# Design review: a helical minibinder for a Bartonella DUF2853 protein

The target was a DUF2853 family protein from Bartonella, and the binder was a 93-residue minibinder. All structures and binding outcomes described here were predicted by computer, and none was measured.

Target sequence: MTNDLADIKLYDPKPDEDAVRRLRRRLALVMRNKDASLVSASDKKELERVEKWTQKALGVNEKNAKSAVSKVAEMMSGDNRKSRVTFYYCVAKQLNVLDKI

Starting design: MSARDRADLEIVAEAIEAAYDVVNQANILGDPGLDPYRRRADRIFRRLERVERRIERRGYVLASEVRAARRGARQSQRIFEEIIAYVDRKARQ

Structure prediction before any mutation:
């Protein structure tokens, strides 16, 4: 049983479960670590890492990646323990590229 | 470019992404003991990016480039598994 799907449902009521499964697999290294499994949206370098991943791993340009990451950080601002899987999922959703995960 | 070339280019793109996922996650983990793994993955990533740029300039994909991409993807998967083993060993301490 994973908390990722329940957490994602707070932001996407009908999540693409196959995309979530693929994303968990791709992020498996960091999700094994308590601190690395979270995104600190107040940390500029951490947001830049998400932006770079979005560009390189999902094939989107820098401008769109930055915009999507900013929107997700704002959308999740009420969550003080932002799961990396949830954050990355929401970025891909904002960009309509869940199929690229 | 042909449908075959587009399918082959996707193989190359997926191999690049696999290598980058390793580099990115090693960076996020921040453990200096991961530096050798990160550098191996980064070398694969940069090599395959050069292959991709050559394909884009040329307009078609060579069979040798698909083989290099598949080899790179396997190497990246091996590094991924080595990092898992490293992390699991460290967690037992």
């Amino acid at each position: 049983m994973t908390n990722d799907l329940a957490d994602i449902k707070l932001y996407d009521p009908k999540p693409d479960e196959d995309a979530v499964r693929r994303l968990r697999r791709r992020l498996a290294l960091v999700m094994r670590n308590k601190d690395a499994s979270l995104v600190s949206a107040s940390d500029k370098k951490e947001l830049e890492r998400v932006e770079k991943w979005t560009q390189k791993a999902l094939g989107v340009n820098e401008k769109n990646a930055k915009s999507a990451v900013s929107k997700v950080a704002e959308m999740m601002s009420g969550d003080n323990r932002k799961s990396r899987v949830t954050f990355y999922y929401c970025v891909a959703k904002q960009l309509n590229v869940l199929d690229k995960i | 470019m042909s449908a075959r070339d587009r399918a082959d280019l996707e193989i190359v793109a997926e191999a690049i992404e696999a290598a980058y996922d390793v580099v990115n996650q090693a960076n996020i983990l921040g453990d200096p003991g991961l530096d050798p793994y990160r550098r191996r993955a980064d070398r694969i990533f940069r090599r395959l990016e050069r292959v991709e740029r050559r394909i884009e300039r040329r307009g078609y994909v060579l069979a040798s480039e698909v083989r290099a991409a598949r080899r790179g993807a396997r190497q990246s998967q091996r590094i991924f598994e080595e990092i898992i083993a490293y992390v699991d060993r460290k967690a037992r301490q």

The starting design met the target mainly through helix 1. Along that helix, binder E17 and D21 formed salt bridges with target R26, while binder Y20 and N24 lay against target W53. Binder Q25 reached the backbone of the target helix carrying R26, and binder I28 and L29 covered target V30 and the loop beyond it.

From helix 2, binder F45 and E49 met target K56. From helix 3, binder F80, I83 and I84 gathered around target L29, and binder D88 paired with target R32. Both chains had a leucine numbered 29. Every mutation was made in the binder, on the running best, which at first was the starting design.

## Helix 1 against target W53 and V30

The first mutant combined Y20F and L29R. Binder Y20 had rested against target K52, W53 and K56, and binder L29 against target V30 and N33. Relative to the running best, the pair made a far poorer predicted binder and was dropped.

No reliable bound structure emerged, so the new contacts were unknown. Y20F removed only a hydroxyl, whereas L29R put a charge where a hydrophobic contact had been. The arginine was therefore the likelier cause, although this mutant did not separate the two.

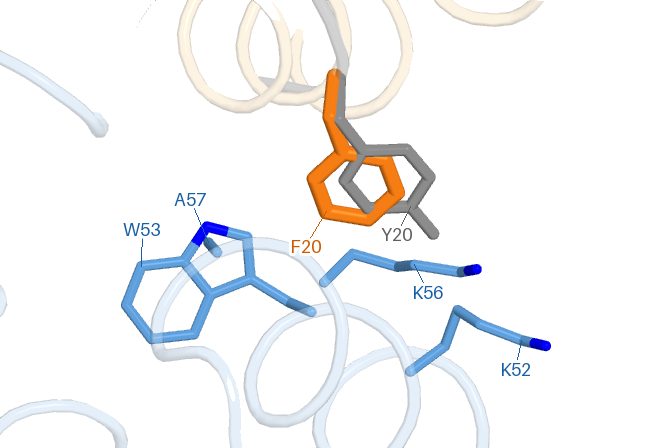
Y20F overlaid on the earlier design's pose near target K52, W53 and K56, with the old side chain in gray, the new one in orange and target residues in blue. The close-ups each come from a single predicted structure, whose polar contacts are dashed; the text follows the consensus of the predictions, so the two can differ.

The next mutant carried N24Q and Q25M. Binder N24 had touched target W53. Binder Q25 had hydrogen-bonded to the backbone of target R26, L29 and V30 while nestling against target L27, L29 and V30. This form was predicted to grip the target far less tightly and was set aside.

Its position on the target was uncertain. Methionine lacks the amide that made those backbone bonds, which offered a plausible explanation, but the longer side chain at position 24 may also have contributed.

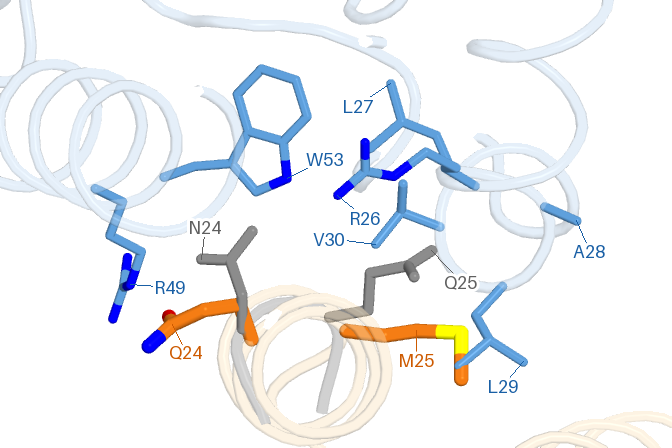
N24Q and Q25M overlaid on the earlier design's pose, with target R26 through V30, R49 and W53.

## Helix 3 around target L29

F80D and I83K replaced two binder residues that had both leaned on target L29. With these mutations, the binder was expected to bind much less avidly, and the starting design remained the running best.

The mutant could not be placed with confidence. Surrounding a leucine with charged side chains probably spoiled its hydrophobic cover, though neither mutation could be blamed individually.

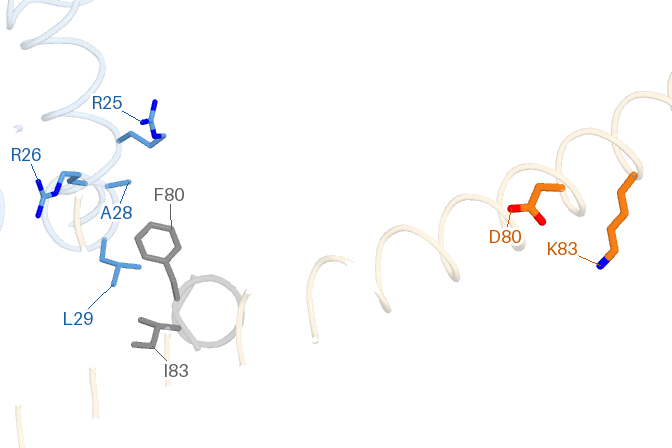
F80D and I83K overlaid on the earlier design's pose beside target R25, R26, A28 and L29.

## The surface beside target W53

N24H changed a single helix 1 residue, whose asparagine had touched only target W53. The mutation made a far better predicted binder than the starting design, and this mutant became the running best.

The histidine kept the contact with target W53, extended to target R49 and Y88, and hydrogen-bonded to Y88. Binder D21 also settled against target R26. A flat ring with polar nitrogens apparently suited this site because it could pack among aromatic side chains and form a hydrogen bond at the same time. All subsequent mutants were built on a design containing H24.

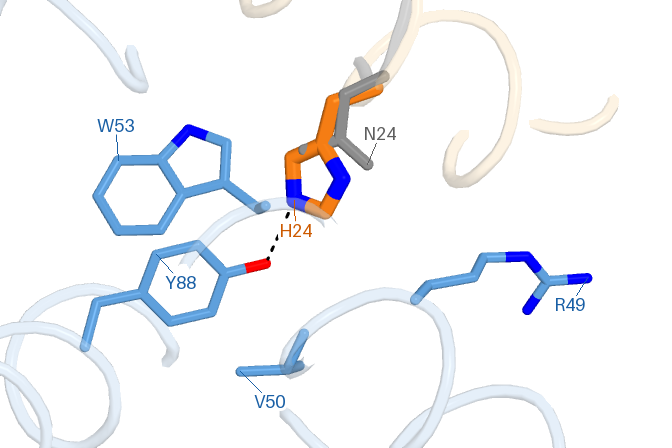
N24H with target R49, V50, W53 and Y88.

## Contacts with target K56, L29 and R26

F45D and F80S altered helices 2 and 3 together. In the running best, binder F45 lay against target K56, and binder F80 against target A28 and L29. This form was computed to grip the target about as tightly and was not carried forward.

Binder D45 formed a salt bridge with target K56, while S80 only grazed target L29. On helix 1, binder E17 shifted from target A57 to R26, binder Y20 lost target K52, and binder Q25 gained a hydrogen bond to the backbone of target A28. Either both phenylalanines were dispensable, or the new contacts offset their loss.

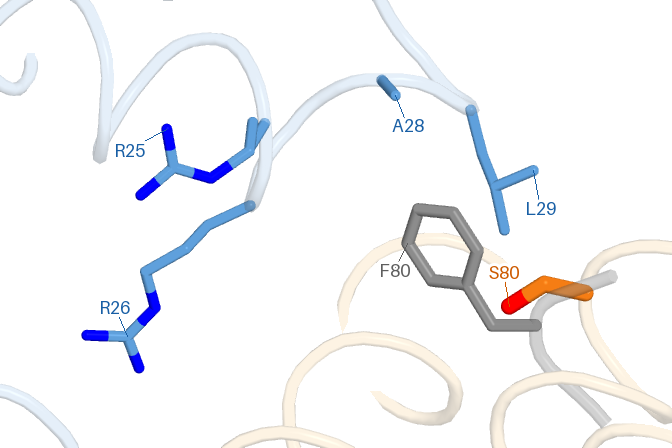
F80S beside target R25, R26, A28 and L29.

Another mutant paired D21V with F80A. Binder D21 had lain against target R26, formed a salt bridge with it and hydrogen-bonded to target W53, while binder F80 had covered target A28 and L29. The prediction was that this binder would bind far less avidly, and it was rejected.

V21 still touched target R26 but made neither polar interaction, and A80 scarcely reached target L29. Since a small residue at position 80 had been tolerated alongside F45D, the loss of the aspartate seemed the more likely cause.

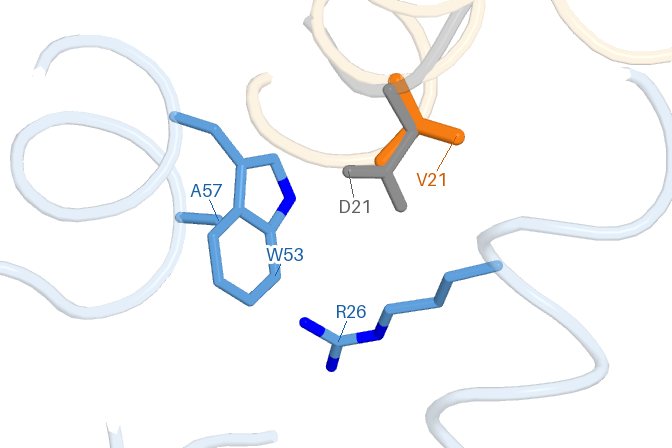
D21V with target R26, W53 and A57.

## Helix 1 along the target's loop and aromatic patch

L29K replaced the binder leucine that, in the running best, touched target L29, V30 and N33. On its own, this mutation made a far poorer predicted binder, so the leucine stayed.

There was no dependable pose to inspect. Together with the earlier mutant containing L29R, the result suggested that a long, positively charged side chain was a poor match for this largely hydrophobic spot.

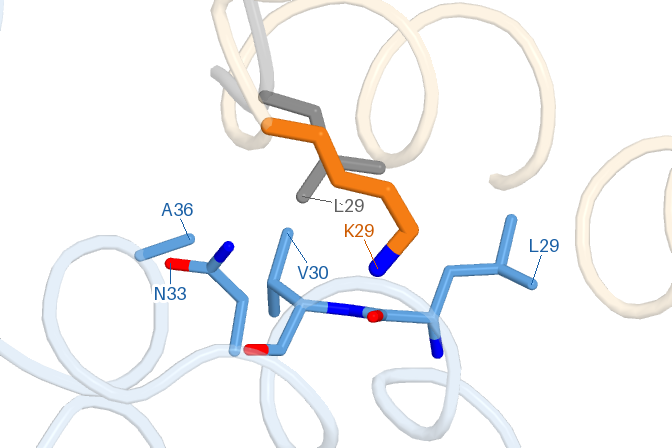
Binder L29K overlaid on the earlier design's pose near target L29, V30, N33 and A36.

Y20E and H24L changed both binder rings that lay on target W53. Y20 had also touched target K52 and K56, and H24 had engaged target R49 and Y88. The resulting form was modelled as holding the target much less tightly and was discarded.

E20 only brushed target K56, and L24 touched target W53 and K56 without reaching R49 or Y88. Among other shifts, binder D21 lost its hydrogen bond to target W53, and binder I28 lost target A36. The network around the tryptophan seemed to have loosened, with each mutation's share unresolved.

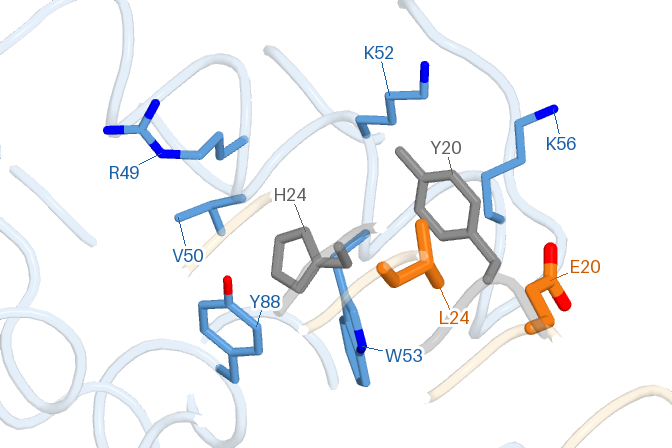
Y20E and H24L among target R49, K52, W53, K56 and Y88.

## Around target R84 and R32

I28Y and I84F exchanged two isoleucines for aromatic residues. Binder I28 had sat against target V30, A36 and R84, and binder I84 against target L29 and R32. With both mutations, the binder was expected to bind less avidly, and neither was kept.

Y28 lay against target E46, R49 and R84 and hydrogen-bonded to E46 and R84, but no longer touched V30 or A36. F84 kept the same partners as before. The new polar bonds may have been poor compensation for the lost hydrophobic packing, though a cost from the bulkier F84 could not be excluded.

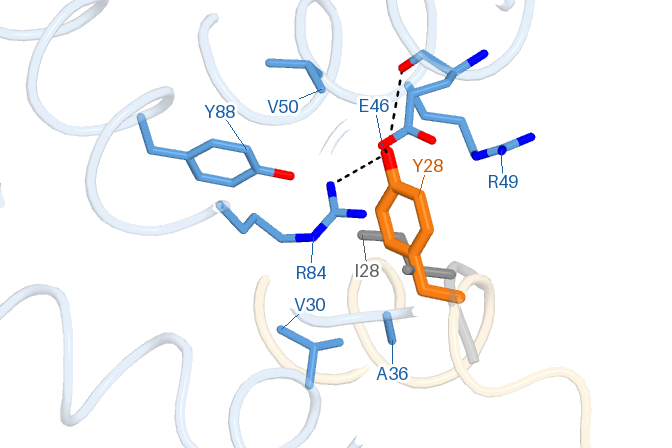
I28Y with target V30, A36, E46, R49 and R84.

N27S and D88S introduced serines into helices 1 and 3. Binder N27 had made no lasting contact with the target, and binder D88 had formed a salt bridge with target R32. The pair gave a roughly equivalent predicted binder, leaving the running best unchanged.

S27 likewise found no stable partner, and S88 hardly met target R32. The salt bridge appeared to contribute little, as is common for ion pairs that compete with water.

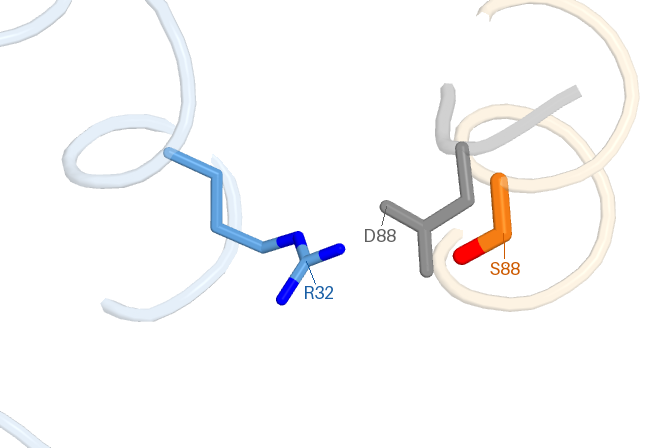
D88S beside target R32.

## The target helix from R26 to V30

Q25E swapped an amide for a carboxylate at the binder position that had hydrogen-bonded to the backbone of target R26, L29 and V30. The Q25E form was predicted to grip less tightly and was not adopted.

Glutamate preserved the packing against target L27, L29 and V30, but its backbone bonds went to A28, L29 and V30. Binder I28 also picked up target R49. Glutamine can both donate and accept hydrogen bonds, whereas a charged glutamate side chain only accepts them, which may explain both the lost bond to target R26 and the decline.

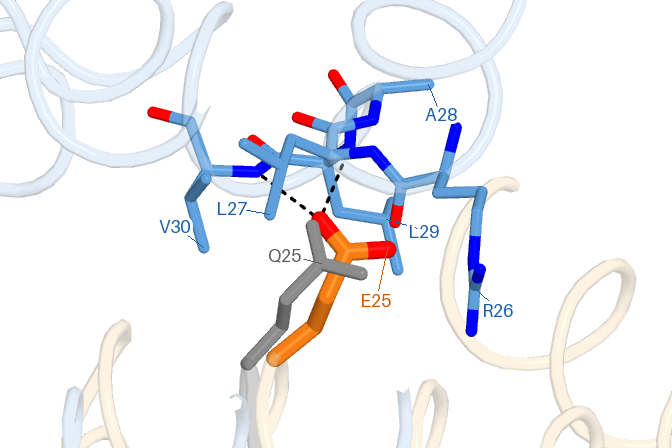
Q25E against target R26, L27, A28, L29 and V30.

D21P replaced the binder aspartate that had linked target R26 and W53. With proline there, the binder was expected to bind far less avidly, and the aspartate was retained.

P21 touched only target A57. Binder E17 gained a backbone hydrogen bond with target R26 and a salt bridge with target K100, while binder F80 lost target A28. Proline may have strained helix 1, but it also removed the same polar interactions as valine had, which pointed to the missing carboxylate as a shared cause.

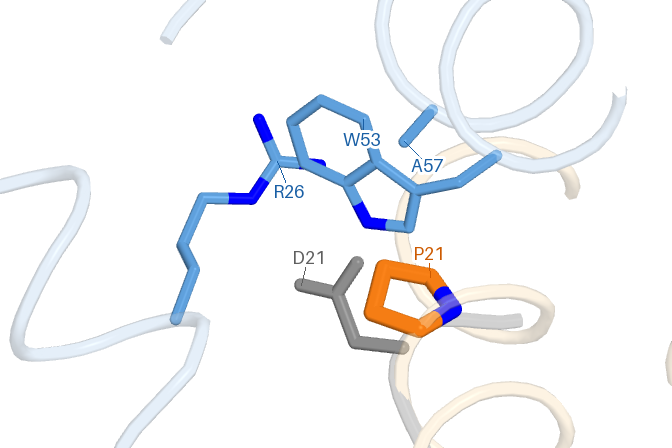
D21P with target R26, W53 and A57.

Q25F put an aromatic ring in place of the binder glutamine and its bonds to the backbone of target R26, L29 and V30. Compared with the running best, it made a poorer predicted binder and was dropped.

F25 rested against target R26, L27 and V30 without hydrogen bonding. Packing was also lost between binder D21 and target R26, and between binder F80 and target A28. Hydrophobic bulk seemingly could not stand in for an amide matched to the backbone.

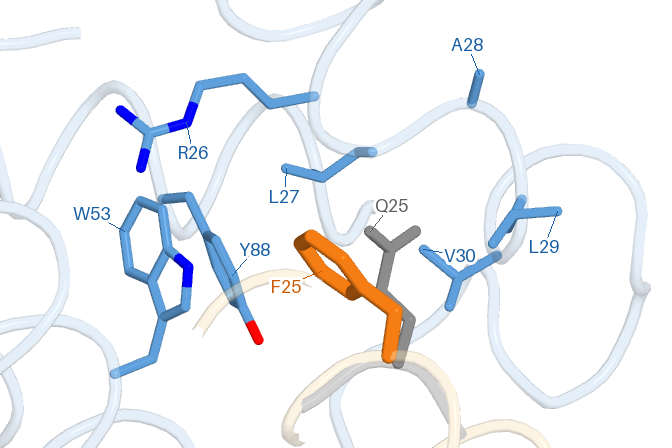
Q25F with target R26 through V30, W53 and Y88.

## Packing near target R32 and V30

I84S shortened the helix 3 residue that had lain against target L29 and R32. This form was computed to hold the target about as tightly as the running best and did not replace it.

S84 hydrogen-bonded to target R32, and binder F80 lost its contact with target A28. Position 84 apparently did not require a hydrophobic side chain, perhaps because a polar bond could serve instead.

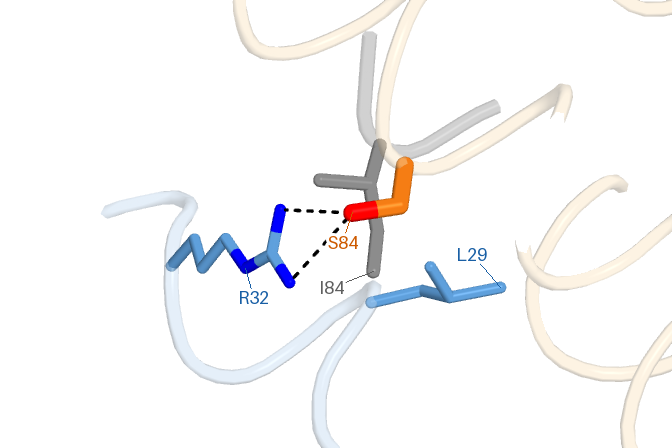
I84S beside target L29 and R32.

I28L was combined with D88P. Binder I28 had contacted target V30, A36 and R84, and binder D88 had paired with target R32. The prediction was that this mutant would bind much as before, and it was not taken further.

L28 kept target V30 and R84 but lost A36. P88 had no persistent partner, although binder I84 gained a backbone hydrogen bond with target R32. The result suggested that a similar aliphatic residue sufficed at position 28, and again that the D88 salt bridge was optional.

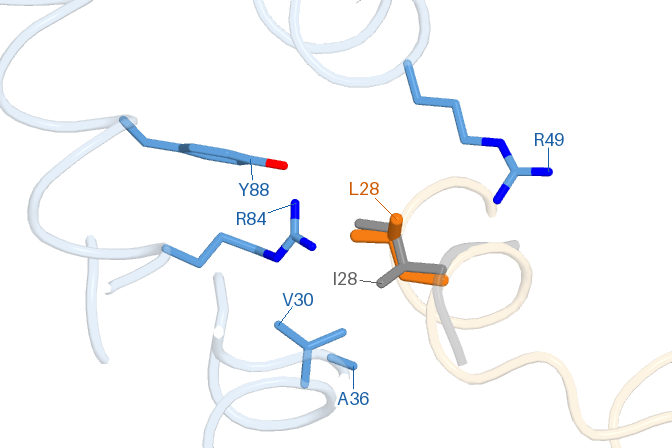
I28L with target V30, A36, R49 and R84.

## Helix 1 near target A57 and the C terminus

E14R and E17G removed two acidic residues from helix 1. In the running best, binder E14 had no consistent target contact, and binder E17 lay against target A57. The pair made a better predicted binder, and this mutant became the running best.

R14 hydrogen-bonded to the backbone of target D99 and I101, despite lying near the like charge of target R26. G17 made only glancing contact with target R26, K56 and A57. The long arginine may have helped by reaching the target's C terminus, and glycine may have made room, but neither mutation was tested alone.

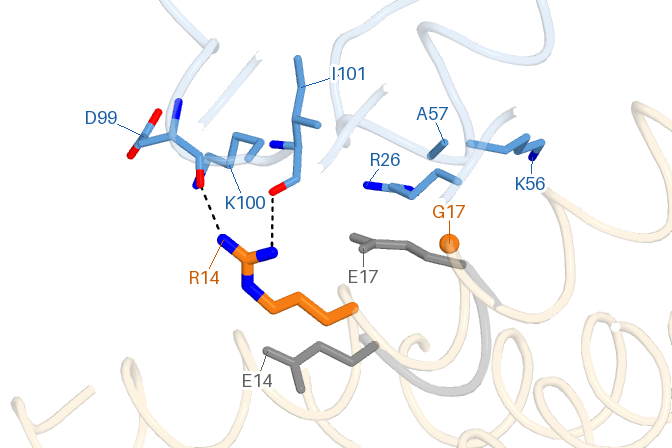
E14R and E17G with target R26, K56, A57, D99, K100 and I101.

## The interface as a whole

The best design overall carried E14R, E17G and N24H. It was predicted to bind far better than the starting design, and its interface, which also included a salt bridge from binder E10 to target K100, was modelled with confidence.

Final design: MSARDRADLEIVARAIGAAYDVVHQANILGDPGLDPYRRRADRIFRRLERVERRIERRGYVLASEVRAARRGARQSQRIFEEIIAYVDRKARQ

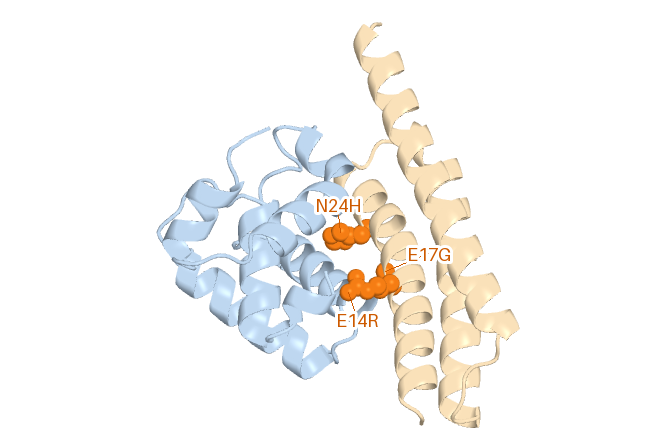
The whole final complex, with the target in pale blue, the binder in pale orange and the side chains that differ from the start as orange spheres.

The predictions favored an interface carried by binder helix 1. Its polar core was an aspartate at 21 linking target R26 and W53, a histidine at 24 against target R49, W53 and Y88, and a glutamine at 25 bonded to the target backbone. Beside these, they favored aliphatic residues at binder positions 28 and 29 over target V30, and R14 together with G17. Binder Y20 looked worth keeping, although it was never changed alone. Binder positions 45, 80, 84 and 88 were more forgiving, at least in certain combinations.

The predictions argued against proline at binder position 21, glutamate or phenylalanine at 25, and lysine at 29. On the less direct evidence of paired mutations, they also disfavored valine at 21, tyrosine at 28, removing both rings beside target W53, and placing charges at both 80 and 83 around target L29.